Side-chain requirements of a nanobody modelled against a DUF3846 domain-containing protein

The starting design is a nanobody (VHH) that meets its target, a DUF3846 domain-containing protein, mainly by laying its CDR3 loop alongside a target strand. All structures and binding effects described here come from computation rather than experiment. Residues are numbered sequentially along each chain, not by an antibody scheme.

Target sequence: MAALEYVTLTGRIGALVVDYVDADTHPDEQIVSGFCDIFPRRPAGEILWADVTPRRGLALAPFRTRFDVSLGGELVTIVGGPVEILACNDALPIDELIYDLVFSQVRYDKRDQYIAPFAIRTLDTTGTIDLADPTLERLKPLANLKPLPTK

Starting nanobody: QVQLVESGGGLVQAGGSLRLSCAASGNIRNIIAMGWYRQTPGSQRELVATIELEGNSFAGNTNYVDSVKGRFTISGDNAKNTVYLQMSSLKPEDTAVYYCNLIKEATPAGLKEVYWGQGTQVTVSS

The predicted pose of the binder on its target:
Amino acid sequence: MAALEYVTLTGRIGALVVDYVDADTHPDEQIVSGFCDIFPRRPAGEILWADVTPRRGLALAPFRTRFDVSLGGELVTIVGGPVEILACNDALPIDELIYDLVFSQVRYDKRDQYIAPFAIRTLDTTGTIDLADPTLERLKPLANLKPLPTK
Amino acid sequence: QVQLVESGGGLVQAGGSLRLSCAASGNIRNIIAMGWYRQTPGSQRELVATIELEGNSFAGNTNYVDSVKGRFTISGDNAKNTVYLQMSSLKPEDTAVYYCNLIKEATPAGLKEVYWGQGTQVTVSS
Repeated sequence: MAALEYVTLTGRIGALVVDYVDADTHPDEQIVSGFCDIFPRRPAGEILWADVTPRRGLALAPFRTRFDVSLGGELVTIVGGPVEILACNDALPIDELIYDLVFSQVRYDKRDQYIAPFAIRTLDTTGTIDLADPTLERLKPLANLKPLPTK
Repeated sequence: QVQLVESGGGLVQAGGSLRLSCAASGNIRNIIAMGWYRQTPGSQRELVATIELEGNSFAGNTNYVDSVKGRFTISGDNAKNTVYLQMSSLKPEDTAVYYCNLIKEATPAGLKEVYWGQGTQVTVSS
């Protein structure tokens, strides 16, 4: 019996930035902020009819996550919970599910920082994907994705 | 599961009016939006009107396809979990099967569930 699968995304801001972090800075004194916007690489308006019981129609939408200073710069949902995304598996009528990640307004070590966008694959993946893992397969992102609007 | 039951379709003369209803039942918590789509044979299902929920109320934004603006009005009744499409000044090109849909929040973030009704036929004669 097929079931939907999810993965948790993690990633500390300090491990994701390309610049060196001042090792003498006390963690509680760092200004940490920034967003990671997660874009499912699927056609707009698509409904995925999941082969689960009962059968479910699912739509995937982009959503915003943030880095939380109180958690050492860890990636969380806007409300501070774990970041979970739908993973590709036999329950879905697709061969792969890729997410484009776009970072914006990143501040770390009292400076604006840059984290290059990239994409990740979720096929046959369960548990956790650490975005800062140097062994993570980083895919080429879609061109011209813009950060989600602030409201 | 969510069930959507459309009613109010039928045959009407051009220039006439109809009111479609869509009653939602089942697990209807966390609804984001409800709407009406229509489809003619050989075409893709297309948007007619949507209404967003603000809180638990049908007080959010509405959106209409240009061809029905000024003629159709979408509204909802919170107590009955029902949306309506008031169609006025009907034209033969409005002839289609009209489908209600409902979109609700799911977990985790970025995941939504989409439900459709079985459809109701609207035929506008000239």

The binder's Gly110, Lys112 and Val114 form backbone hydrogen bonds with the target's Ala61, Ala59 and Gly57, respectively. Between them, binder Leu111 rests on target Leu58, and binder Glu113 forms a salt bridge with target Arg56. Earlier in the loop, Pro108 lies against the target's Tyr6 and Glu84, and Ala109 against its Phe63. Binder Val114 also meets target Ile47. From the framework, Trp116 contacts the target's Ile47 and Trp49, and Gln1 its Pro54. Each step mutates the best binder so far, called the incumbent, and is judged against it.

1. Glu113Tyr is predicted to be damaging. The glutamate pairs with target Arg56, whereas the tyrosine variant cannot be placed reliably on the target. Tyrosine can stack against arginine, but here a neutral ring appears to be a poor substitute for a negative charge. The starting design remains the incumbent.

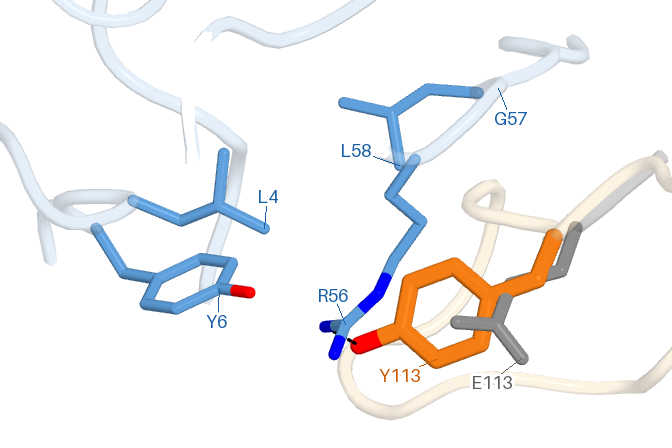
Glu113Tyr is shown near target Arg56 and Leu58, with the old side chain in gray, the new one in orange and target residues in blue. Dashes in these pictures mark polar contacts in a single prediction; the text counts only contacts that most of the models share.

2. Glu113Arg is predicted to be severely damaging. It puts a positive charge where the salt bridge to target Arg56 requires a negative one, and no dependable binding mode emerges. Repulsion would explain why reversing the charge costs more than removing it. Glu113 is retained.

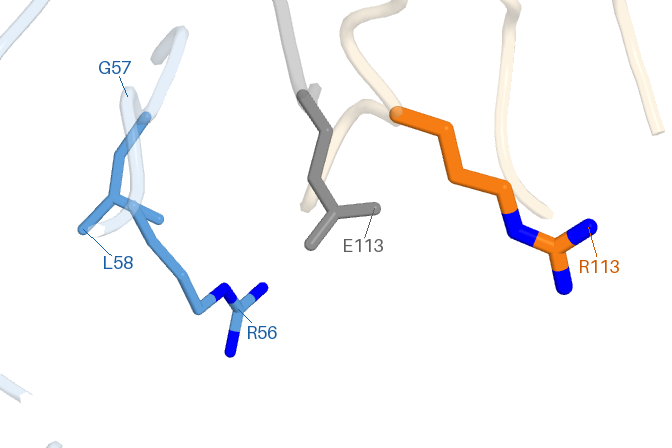
Glu113Arg is shown beside target Arg56, Gly57 and Leu58.

3. The combination Thr107Tyr/Gly110Tyr/Lys112His/Glu113Thr is predicted to be highly damaging. In the incumbent, Thr107 grazes target Tyr6, Gly110 and Lys112 bond to the target strand, and Glu113 supplies the salt bridge. The variant's placement is uncertain. Losing the acid probably contributes, but the effects of the individual mutations cannot be separated, and none is kept.

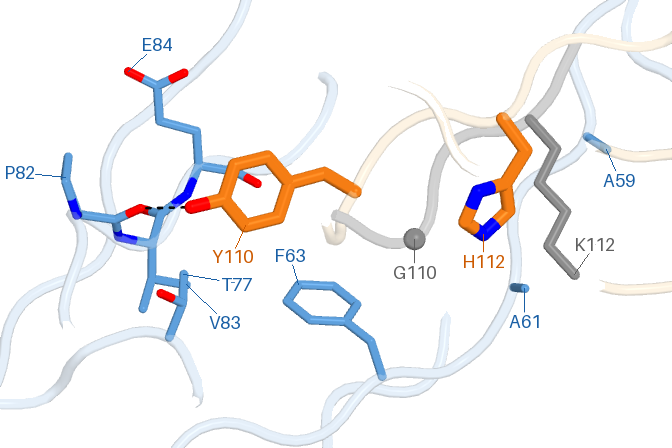
Gly110Tyr and Lys112His appear with target residues including Ala59, Ala61 and Phe63.

4. On its own, Gly110Tyr is predicted to be severely damaging. The glycine's backbone bonds to target Ala61, and with tyrosine in its place the model finds no convincing complex. This mutation is thus sufficient for a large loss, perhaps because the close approach of the backbones leaves no room for a ring, or because the loop needs glycine's conformational freedom.

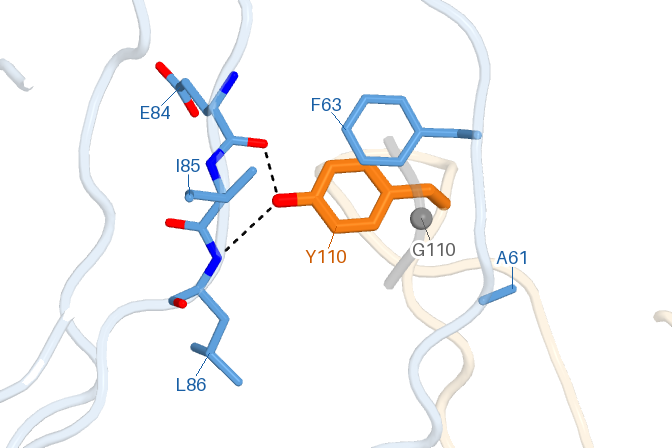
Gly110Tyr is drawn among target Ala61, Phe63, Glu84, Ile85 and Leu86.

5. Val114Ile is predicted to be advantageous. Isoleucine preserves the contact with target Ile47 and the backbone bond to target Gly57, and now also presses against that glycine. Elsewhere, binder Gln1 gains a hydrogen bond to target Arg56, and binder Leu111 reaches the target's Tyr6 and Leu60. The extra carbon plausibly improves the fit while keeping the beta-branched shape that suits a strand. This variant becomes the incumbent.

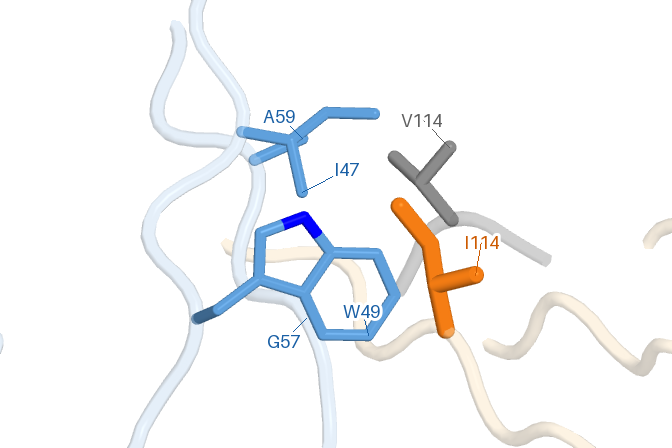
Val114Ile is shown with target Ile47, Trp49, Gly57 and Ala59.

6. Gly110Thr/Leu111Val/Lys112Gln/Ile114Lys is predicted to be very damaging and is not carried forward. The set alters the residues whose backbones pair with the target strand, shortens the leucine lying against target Tyr6, Leu58 and Leu60, and brings a charge to the position facing target Ile47. Any of these could matter, and no trustworthy structure is available to distinguish them.

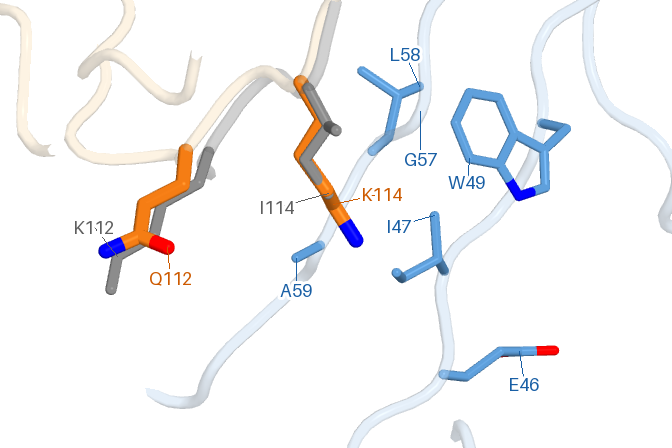
Ile114Lys and Lys112Gln, overlaid on the incumbent's pose, appear near target Ile47, Trp49 and Ala59.

7. For Gly110Asp, the predicted effect is strongly damaging. The incumbent's backbone pairing with target Ala61 gives way to an unresolved arrangement. Aspartate is much smaller than tyrosine, so the difficulty at this position seems to extend beyond aromatic bulk, although its charge could carry a separate cost.

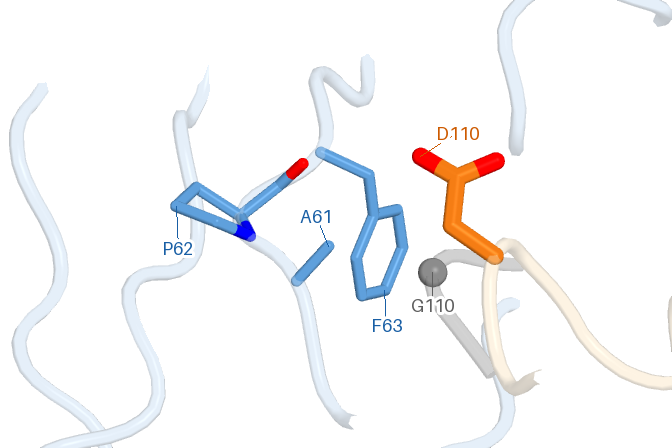
Gly110Asp is shown beside target Ala61, Pro62 and Phe63.

8. Gly110Leu is predicted to be severely damaging as well. A hydrophobic residue might seem suited to the neighbourhood of target Ala61 and Phe63, yet the variant has no well-defined position on the target. Similar results for aromatic, acidic and aliphatic replacements point to geometry more than polarity. The Val114Ile design stays the incumbent.

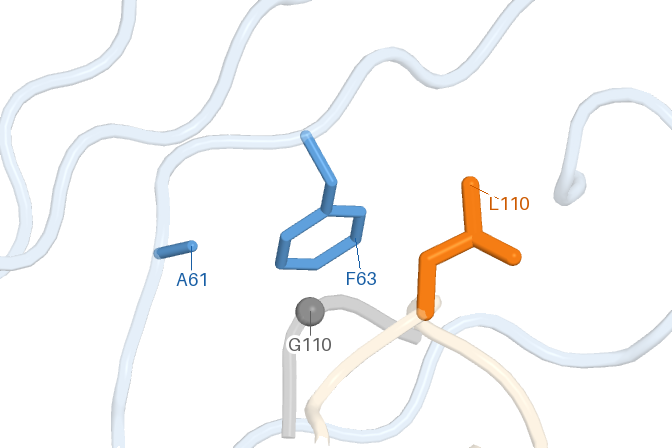
Gly110Leu is drawn with target Ala61 and Phe63.

9. Glu105Leu/Thr107Ser/Lys112Arg/Ile114Val is predicted to be tolerated, with essentially no net change. Binder position 105 makes no lasting contact in either form, while the light touch of position 107 moves from target Glu84 to Tyr6. Arg112 keeps its backbone bond and adds packing against target Ala59 and Ala61, and Val114 holds the isoleucine's contacts. However, the Gln1 and Leu111 contacts gained in step 5 disappear. Gains and losses may cancel, and the incumbent stands.

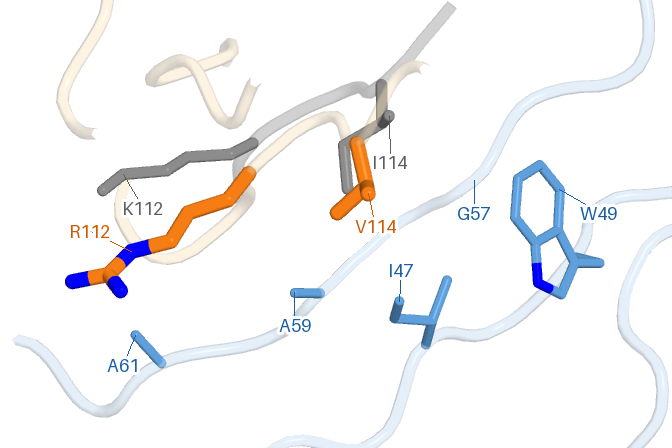
Ile114Val and Lys112Arg appear with target Ile47, Gly57, Ala59 and Ala61.

10. Ile32Asn/Ala33Thr/Lys112Tyr/Ile114Val is predicted to be advantageous. Tyr112 keeps the backbone bond to target Ala59 and lies across that residue and target Ala61, whose small side chains offer a plausible platform for a ring. The binder's CDR1 positions 32 and 33 have no persistent contact before or after. Val114 still meets target Ile47 and bonds to Gly57, but no longer packs against the latter. Binder Gln1 and Tyr115 lose contact with target Arg56, as does Leu111 with target Tyr6. The new packing is a possible source of the gain, though no mutation is isolated here. All four pass into the new incumbent.

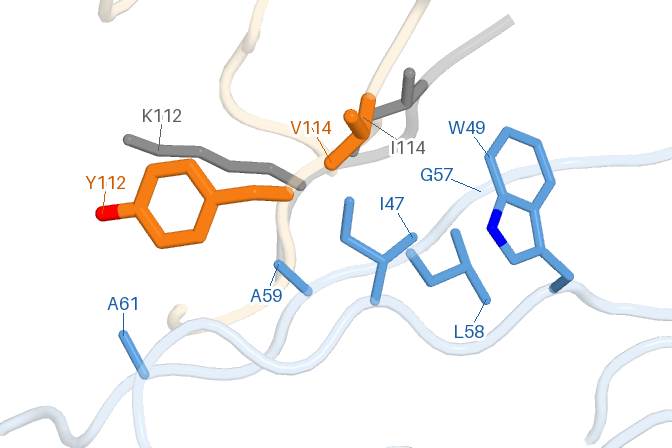
Ile114Val and Lys112Tyr are shown with target Ile47, Trp49, Ala59 and Ala61.

11. Gly110Ala is predicted to be severely damaging. Adding just a methyl group to the residue bonded to target Ala61 leaves the complex without a reliable arrangement. This is the clearest indication that the position needs glycine itself, whether for lack of space or for backbone angles that other residues adopt poorly.

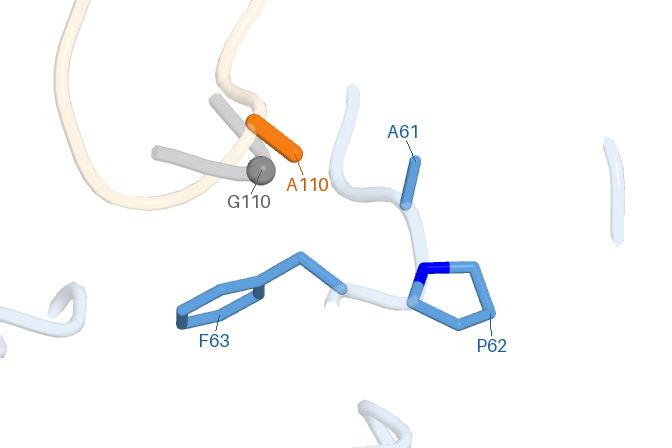
Gly110Ala is drawn beside target Ala61, Pro62 and Phe63.

12. The mutation Val114Asn is predicted to be highly damaging. Asparagine retains both the contact with target Ile47 and the backbone bond to target Gly57, so the contacts alone do not explain the loss. A polar amide probably pays to shed water beside a hydrophobic partner, and it favors strand geometry less than valine or isoleucine does. Valine stays.

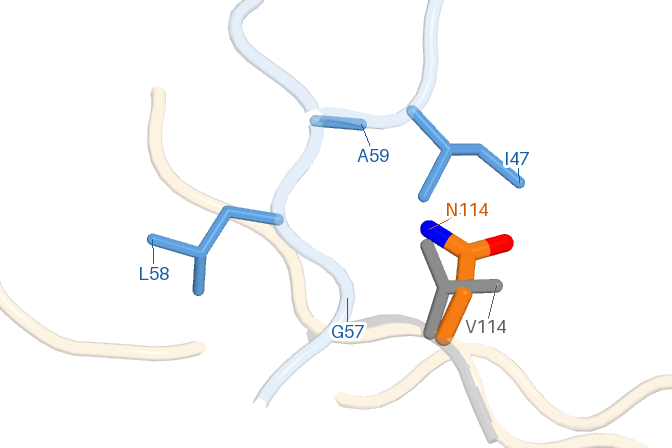
Val114Asn is shown with target Ile47, Gly57, Leu58 and Ala59.

13. Ala106Leu is predicted to be advantageous, and it joins the incumbent. Alanine makes no stable contact, whereas leucine brushes the target's Arg56 and Leu58. Binder Pro108 also shifts from target Tyr6 and Glu84 to Thr77 and Val79, while binder Leu111 exchanges target Leu58 for Tyr6. Because the direct contact is so light, the benefit may come from a resettling of the loop.

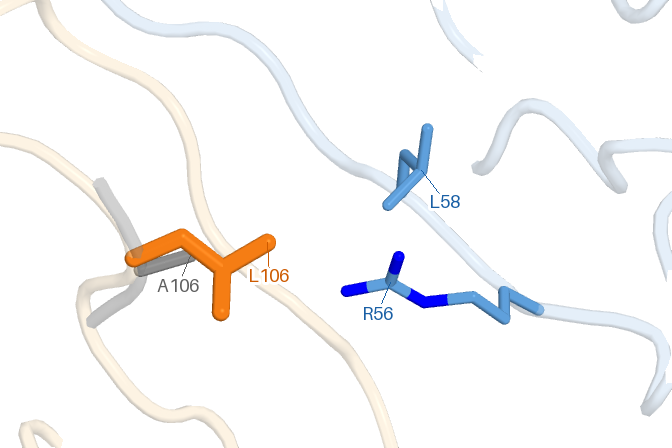
Ala106Leu appears next to target Arg56 and Leu58.

14. Together, Thr107Asn/Ala109Ser/Gly110Tyr/Tyr112Thr are predicted to be very damaging. They remove the ring covering target Ala59 and Ala61, add polarity beside target Phe63 and alter the residue skimming target Glu84. No credible complex results. Gly110Tyr could account for this, given step 4, so little can be inferred about its companions. The set is discarded.

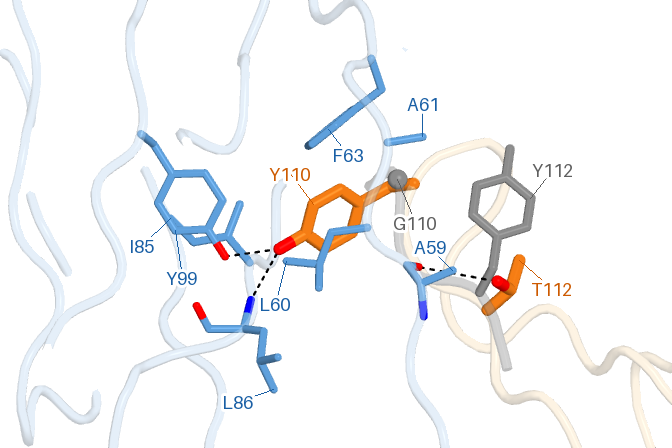
Gly110Tyr and Tyr112Thr are drawn with target residues including Ala59, Ala61 and Phe63.

15. Tyr112Phe is predicted to be tolerated, leaving the design about level with the incumbent. Phenylalanine makes the same backbone bond to target Ala59 and covers target Ala59 and Ala61 as tyrosine does. The hydroxyl therefore appears dispensable, as expected for a largely nonpolar contact. With no clear gain, tyrosine is retained.

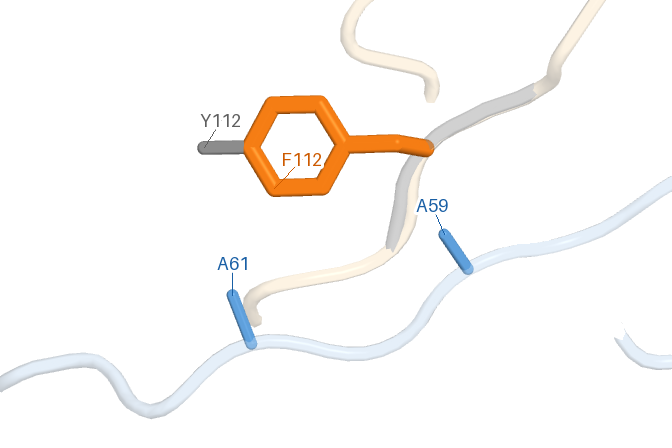
Tyr112Phe is shown against target Ala59 and Ala61.

16. Pro108Asn/Ala109Tyr/Gly110Glu/Leu111Gly is predicted to be severely damaging. In the incumbent, this stretch contacts target Thr77, Val79, Phe63 and Tyr6 and bonds to target Ala61; the variant cannot be positioned with any certainty. Removing the proline and relocating the glycine probably disturb the loop's shape as well as its packing, though the blame cannot be apportioned.

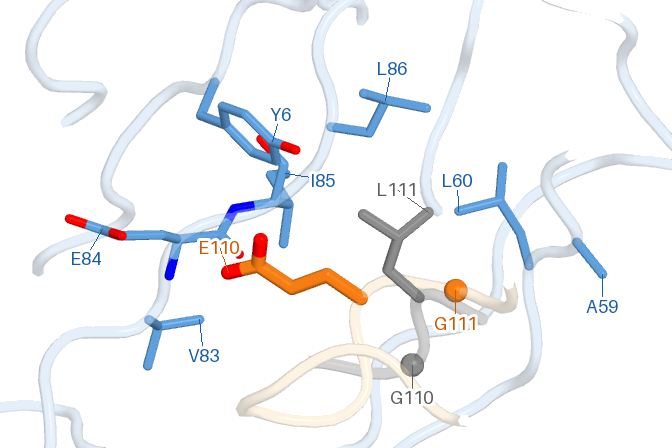
Gly110Glu and Leu111Gly, superposed on the incumbent's pose, appear near target Tyr6, Leu60 and Glu84.

17. For Leu106Met/Thr107Ile/Gly110Gln/Leu111Gly, the predicted effect is again strongly damaging. The first two mutations affect only glancing contacts, while the others replace the glycine paired with target Ala61 and remove the side chain resting on target Tyr6. The binding mode becomes indeterminate. Earlier steps make the loss of Gly110 the leading suspect, and the incumbent is unchanged.

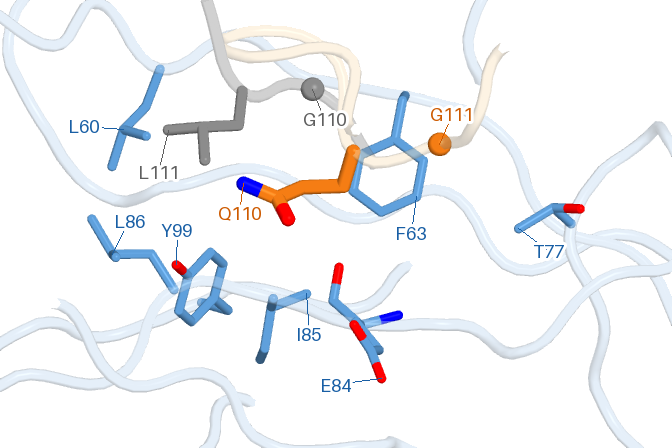
Gly110Gln and Leu111Gly are shown among target Leu60, Phe63, Glu84 and Leu86.

18. Thr107Ser is predicted to be tolerated, with no appreciable difference from the incumbent. Both residues only skim target Glu84, which suggests that threonine's extra methyl group contributes little to the interface. The mutation is not adopted.

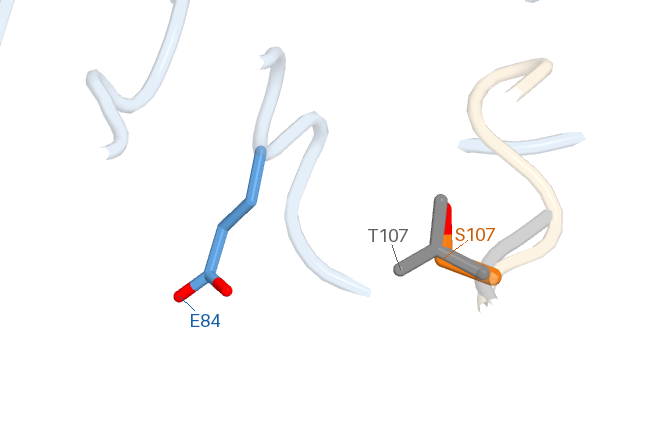
Thr107Ser is drawn beside target Glu84.

The best design overall is the incumbent from step 13, which differs from the start by Ile32Asn/Ala33Thr/Ala106Leu/Lys112Tyr. It is predicted to be a large improvement on the starting nanobody, and its interface is modelled with confidence.

Final nanobody: QVQLVESGGGLVQAGGSLRLSCAASGNIRNINTMGWYRQTPGSQRELVATIELEGNSFAGNTNYVDSVKGRFTISGDNAKNTVYLQMSSLKPEDTAVYYCNLIKELTPAGLYEVYWGQGTQVTVSS

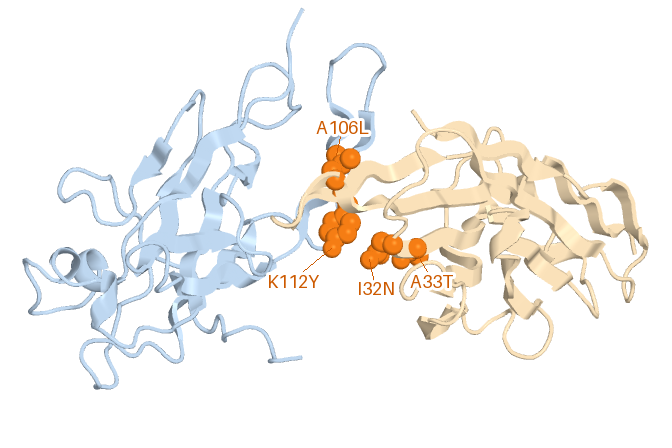
The whole final complex is shown with the target in pale blue, the binder in pale orange and the side chains that differ from the start as orange spheres.

The predictions favor a binder whose CDR3 pairs, through the backbone at positions 110, 112 and 114, with the target's Ala61, Ala59 and Gly57. Binder position 110 calls for glycine, and position 113 for glutamate, which in the final model bridges to target Arg56 and also lies against target Leu58. Position 114 suits valine or isoleucine beside target Ile47. At position 112, tyrosine and phenylalanine serve about equally over the target's alanines, although the advantage of a ring over lysine is never tested alone.

Around this core, the models favor nonpolar support, with binder Pro108 on target Thr77 and Val79, Ala109 on target Phe63, Leu111 on target Tyr6 and framework Trp116 on target Trp49; none of these is varied singly. In the binder's loop, leucine is preferred to alanine at 106, and either threonine or serine fits at 107. The changes to avoid, on these predictions, are adding a side chain at 110, removing or reversing the negative charge at 113, and placing a polar residue such as asparagine at 114.